Client: The target is a CXXX repeat peptide modification system protein from Fusobacteriales, or possibly one domain of it. Its site spans helices, loops and a sheet.

The target's sequence: MLEEKLLKKIKTINENFINLGFDLEEDLIELVTQREDIKDRIENTKYKKMTFSKDEEANSYILNLEDCQISFDIIEGEDEEGLWFEVECNIIFF

The starting minibinder, 86 residues long: GPPKLTILITLLEEKPDGTLIVKVEVTIDEDDQKKMTEEEKPQLLVYAVMMIAALIMLAFGGTKFKIKMRYDKDNAKVTAIITFSN

Modelled complex:
């Protein structure tokens, strides 16, 4: 029962990643199997709905979770070695 | 469906002040690379890194992080160094 609930939460979180174009399910299962502290965080965190939006004026992305908001401020460029990105992120709990 | 990714996460350092430095490497599976434009590849990889960093921060309990990333076009791979702090 508890393991079924945890797997369902992992799948729910992963649906949001799939909507962004990648699948993290196997990696999340491995991570929670190896790390009890991460298992506890995922089990107790409310990830039922995530929305990812872009703020054009600030050149940032906002990830809204049930009890917090994470902002991603992105700077990008290109040099002789190729594309590079720097992201500064802040989390605010409600 | 969505492109398959290979994700490798390495803890590089945990400083006494609580700062955590993590390396994240994300690669697009070779078969899925053929279905994507060159513009789509770095976009997907950057999104993947941002989501992984957010999950690690929530698990770690920090409130702030910075990511420095490089895109390797030949291997369809992003290597990111993520610094988590309070």
């Amino acid at each position: 029962m508890l393991e079924e609930k945890l797997l369902k939460k992992i799948k729910t979180i992963n649906e949001n990643f799939i909507n962004l174009g990648f699948d993290l399910e196997e990696d999340l299962i491995e991570l929670v199997t190896q790390r009890e502290d991460i298992k506890d965080r995922i089990e107790n965190t409310k990830y039922k709905k995530m929305t990812f939006s872009k703020d054009e004026e600030a050149n940032s992305y906002i990830l809204n979770l049930e009890d917090c908001q994470i902002s991603f401020d992105i700077i990008e460029g290109e040099d002789e070695e190729g594309l590079w990105f720097e992201v500064e992120c802040n989390i605010i709990f409600f | 469906g969505p492109p398959k990714l290979t994700i490798l996460i390495t803890l590089l350092e945990e400083k006494p002040d609580g700062t955590l430095i993590v390396k994240v490497e994300v690669t697009i599976d070779e078969d899925d690379q053929k279905k994507m434009t060159e513009e789509e590849k770095p976009q997907l990889l950057v999104y993947a890194v941002m989501m992984i960093a957010a999950l690690i921060m929530l698990a770690f309990g920090g409130t702030k992080f910075k990511i420095k990333m490089r895109y390797d076009k030949d291997n369809a791979k992003v290597t990111a160094i993520i610094t988590f702090s309070n």

How do they meet?

Consultant: The binder's second helix lies against largely hydrophobic side chains, and its third strand pairs with the target's strand from L83 to I91. All structures and outcomes are computed, with effects judged by a predicted interface score and nothing measured.

Client: What does G62N do? This loop glycine only grazes the target's I91.

Consultant: The design comes out level with the start. Asparagine finds no lasting partner, which may explain why.

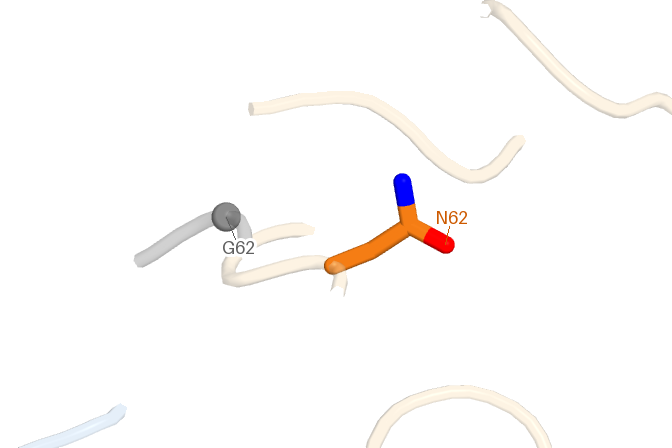
G62N, with old side chains gray, new ones orange and target residues blue, though none is near enough to appear here. The close-ups each come from a single predicted structure, whose polar contacts are dashed; a bond that most other predictions lack is treated as absent in the text.

Client: And L58V, in the second helix? Leucine touches the target's Y47 and L65, and its backbone hydrogen-bonds to R41.

Consultant: The modelled interaction is essentially unchanged. Valine keeps only Y47, so leucine's other contacts seem dispensable here.

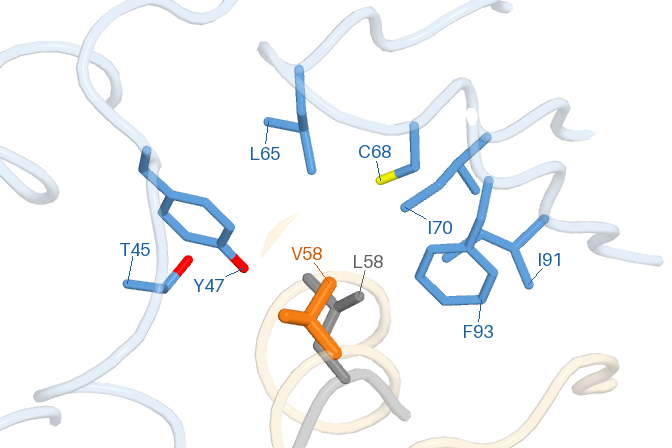
L58V beside target Y47 and L65.

Client: Next door, A59 rests against target I38 and R41, with a backbone hydrogen bond to the latter. What about A59T?

Consultant: It is neither superior nor inferior by the score. Threonine retains I38 but loses R41, apparently reaching nothing new.

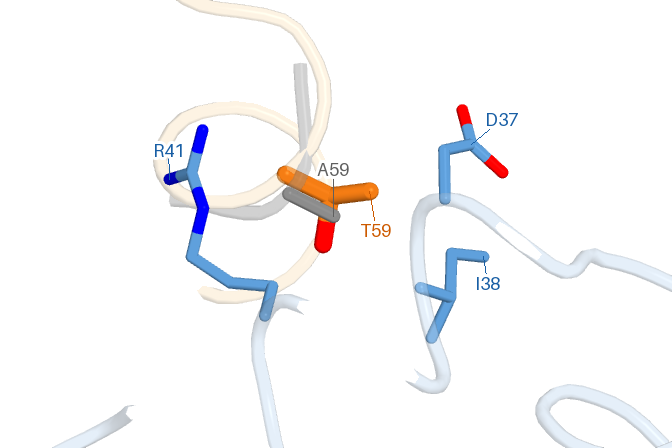
A59T with target D37, I38 and R41.

Client: Take L58M, R70L and Y71Q together. Besides L58's contacts, these involve the third strand, where R70 salt-bridges target D79 and E81 and touches W84, while Y71 pairs with target L83.

Consultant: The modelled interaction gets weaker. The binder cannot be placed reliably, so no contacts explain the loss, and no single mutation can be blamed.

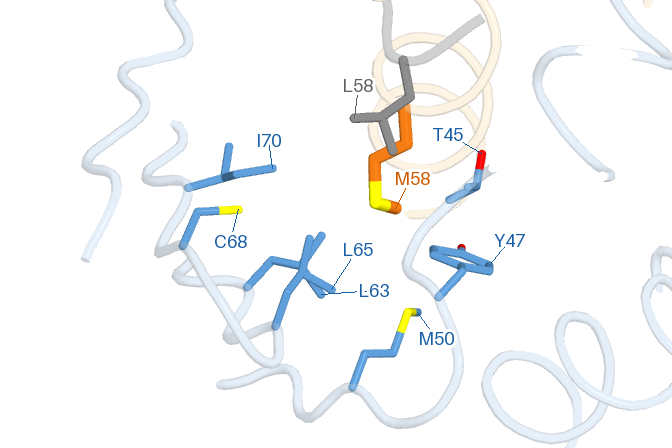
L58M near target Y47, L63 and L65.

Client: How does M50W fare? This helix methionine nestles among the target's F72, I74 and V87.

Consultant: That design is inferior by the score, and its placement is uncertain. A rigid, bulky indole may not fit where flexible methionine does.

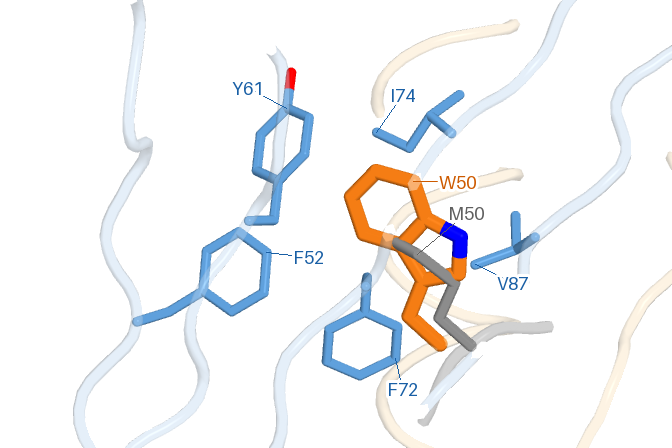
M50W among target F72, I74 and V87.

Client: What of Y71V alone? Tyrosine meets target L83 through both backbone and side chain.

Consultant: It makes no real difference. Valine keeps both contacts and adds target F85, suggesting the ring is unnecessary.

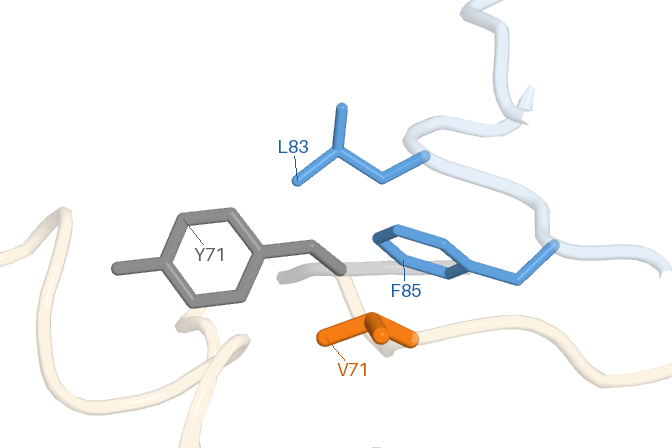
Y71V beside target L83 and F85.

Client: In the first strand, L5 leans on target F22. Does L5I matter?

Consultant: The modelled interaction holds steady. Isoleucine touches target L24 instead, plausibly an even hydrophobic trade.

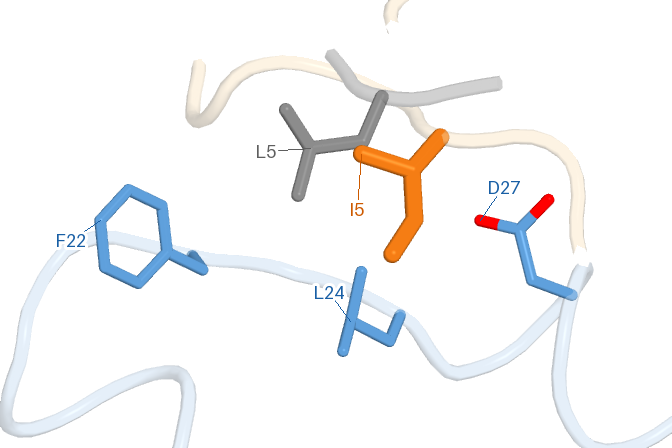
L5I with target F22, L24 and D27.

Client: And I67M, where isoleucine pairs with target V87 and lies against its side chain?

Consultant: That ties with the start. Methionine preserves the backbone hydrogen bond and the packing, so it probably does the same job.

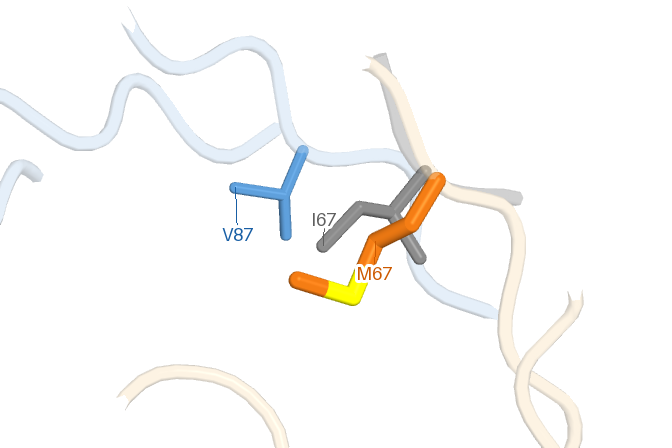
I67M opposite target V87.

Client: Consider K64Q, F65I and Y71L, all in the third strand. K64 salt-bridges target E88, F65 touches target F72 and pairs with C89, and Y71 pairs with target L83.

Consultant: Together they leave the score about where it was. The salt bridge and F72 contact disappear, while L71 adds target F85. Backbone pairing survives, and may matter more than these side chains.

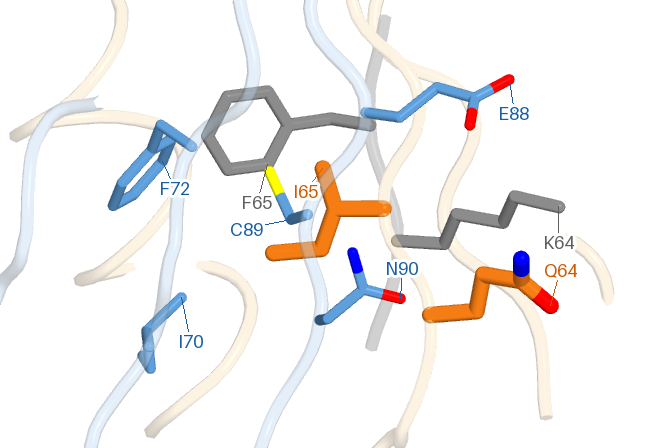
F65I and K64Q near target F72, E88 and C89.

Client: What about T63S? Threonine both pairs with and rests against target I91.

Consultant: The design is comparable by the score. Serine loses the packing but keeps the backbone bond, so the methyl group seems to contribute little.

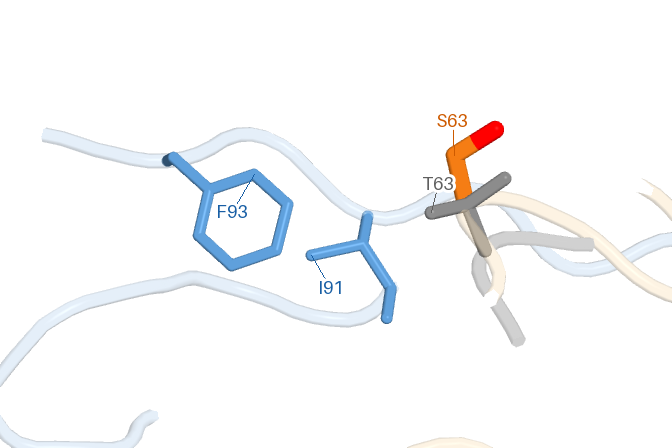
T63S beside target I91 and F93.

Client: The binder's P2, in a loop, touches target G21. How does P2Q do?

Consultant: No appreciable change follows, and the start remains the running best. Glutamine also touches G21, suggesting a tolerant position.

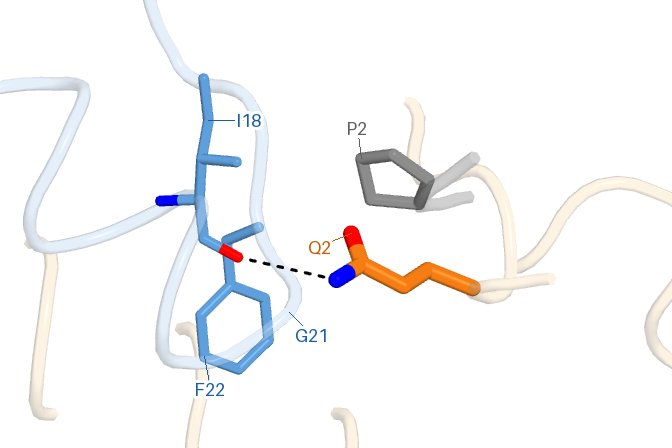
P2Q near target I18, G21 and F22.

Client: And F65A alone, removing the ring that lies against target F72 and C89?

Consultant: The modelled interaction gets stronger, making this the running best. Alanine keeps the backbone bond and packing with C89, which the binder's M57 and I67 now touch too. A small side chain may let the strands settle together, which would fit the lack of gain in the design carrying isoleucine.

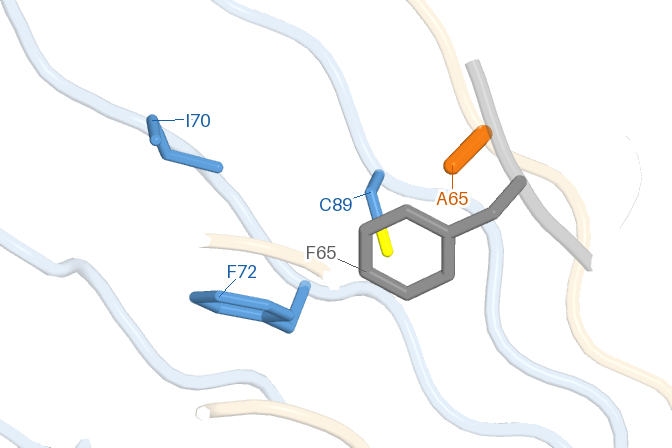
F65A facing target I70, F72 and C89.

Client: On that background, what about A65I, I67L and K68Q? A65 pairs with target C89, I67 pairs with V87 and touches C89, and K68 contacts E86.

Consultant: This design is far inferior by the score, with no dependable arrangement to inspect. Renewed bulk at 65 might crowd the altered strand, but isoleucine was tolerated there earlier, so the cause is unresolved.

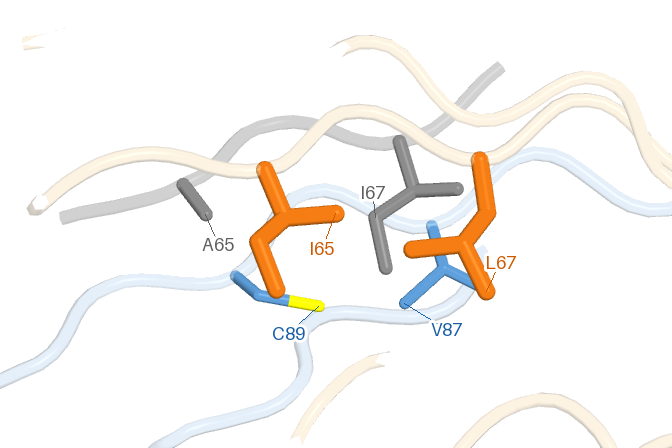
I67L and A65I opposite target V87 and C89.

Client: Back in the helix, M51 touches target F17 and L63. What does M51Y do?

Consultant: It matches the running best without replacing it. Tyrosine lies against the target's L20, M50 and F52, apparently exchanging one hydrophobic patch for another.

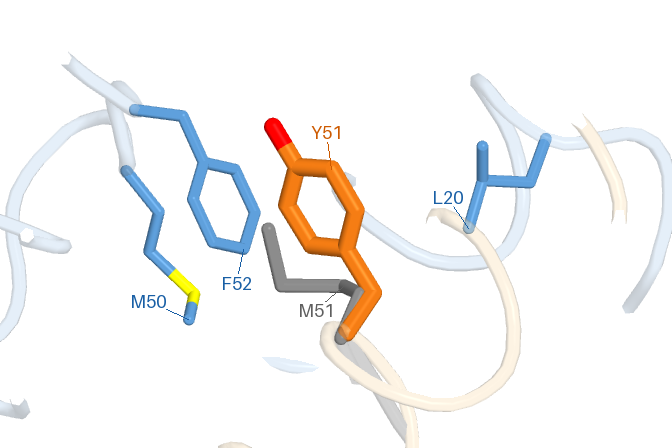
M51Y with target L20, M50 and F52, the old binder overlaid on the new pose.

Client: And A59L? In the running best, alanine touches only target R41.

Consultant: The design is superior by the score and becomes the running best. Leucine reaches target I38 and I42, with a backbone hydrogen bond to R41. Its longer hydrocarbon side chain probably fills space that alanine and threonine leave open.

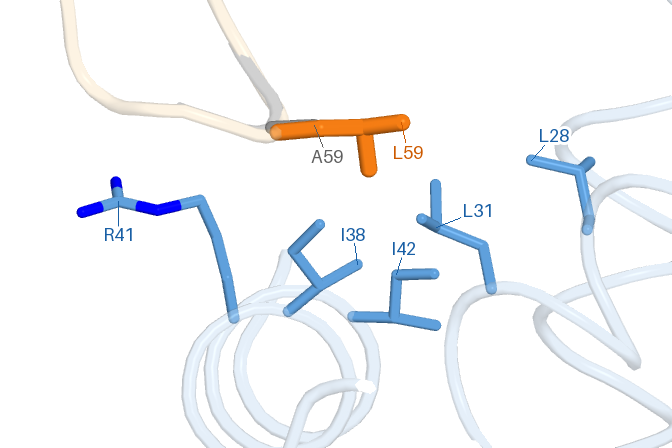
A59L with target I38, R41 and I42, the old binder overlaid on the new pose.

Client: L44, early in the same helix, now has no consistent target partner. What happens with L44Y?

Consultant: A stronger modelled interaction results, so the mutation is carried forward. Tyrosine touches target L20 and hydrogen-bonds to its backbone. The likely advantage is a ring for packing tipped with a hydroxyl, which leucine lacks.

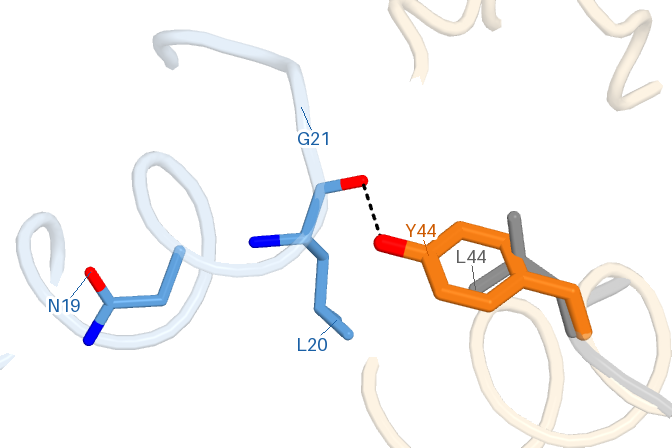
L44Y beside target N19, L20 and G21.

Client: How about L58R, L59I and R70E? At this point L58 touches target L65, L59 touches I38 and I42, and R70 salt-bridges D79.

Consultant: By the score, the combination is superior, and all three join the running best. R58 lies along target Y47, L65 and C68, hydrogen-bonds to K46's backbone and salt-bridges D67. I59 keeps I42, while E70 loses the bridge and merely brushes target L83. Arginine's hydrocarbon stem and charged tip plausibly suit this mixed surface, though no design isolates its contribution.

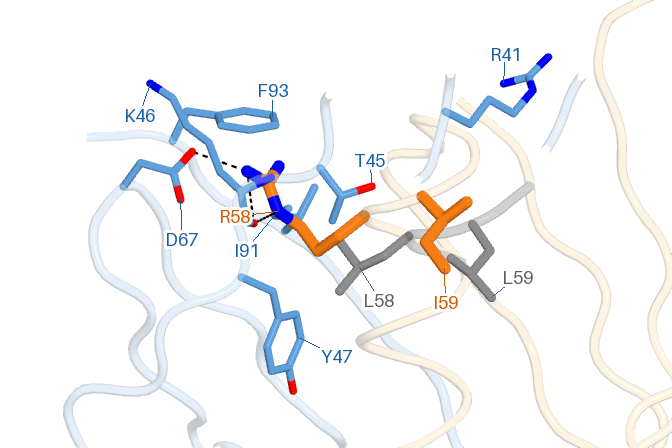
L58R and L59I near target R41, K46, Y47 and D67.

Client: What about L8F, R58M and F60S? L8, in the first strand, skims target D27, and R58 has the contacts just described. F60, in the helix, rests on target I38 and R41, with a backbone bond to R41.

Consultant: The modelled interaction gets much weaker, so none is kept. F8 has no stable partner, M58 retains the packing without the polar bonds, and S60 scarcely reaches R41. Losing the charge, the ring or both could be responsible, and an effect of F8 cannot be excluded.

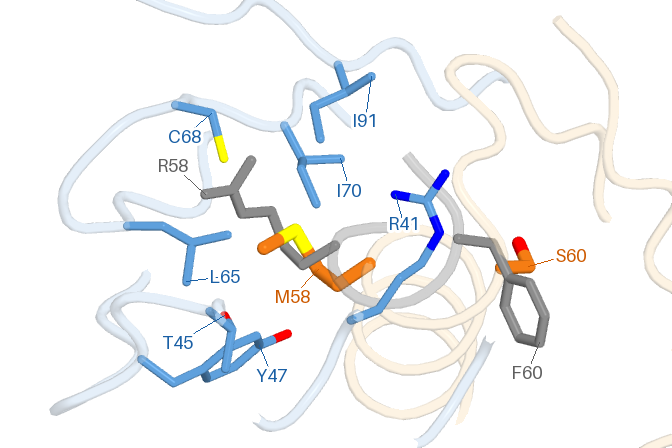
R58M and F60S near target R41, Y47, L65 and C68.

Client: Which design is best overall?

Consultant: The one carrying L44Y, L58R, A59I, F65A and R70E relative to the start. It is far superior to the start by the score, and its interface is confidently predicted.

Its sequence: GPPKLTILITLLEEKPDGTLIVKVEVTIDEDDQKKMTEEEKPQYLVYAVMMIAALIMRIFGGTKAKIKMEYDKDNAKVTAIITFSN

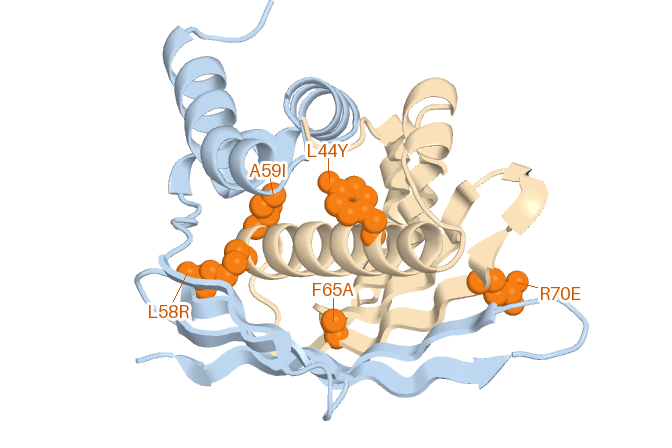
The final complex, with the target pale blue, the binder pale orange and side chains differing from the start as orange spheres.

Client: So what does this target want from a binder?

Consultant: The predictions favor a paired strand beside a largely hydrophobic helix. Binder positions 63, 65, 67, 69 and 71 make backbone bonds to target I91, C89, V87, F85 and L83. Small alanine is preferred at 65, while 63, 67 and 71 tolerate some substitution.

Along the helix, M50, M51 and L55 cover the target's hydrophobic face. The predictions favor tyrosine at 44, reaching target L20's backbone, and a larger aliphatic residue at 59, against target I42. Arginine at 58, near target D67, and phenylalanine at 60 also look useful, although that evidence comes from combined mutations.

They argue against tryptophan at 50 and against stripping the charge at 58 along with the ring at 60. Changing several strand residues at once also calls for caution, since two of the three designs that do so have weaker modelled interactions.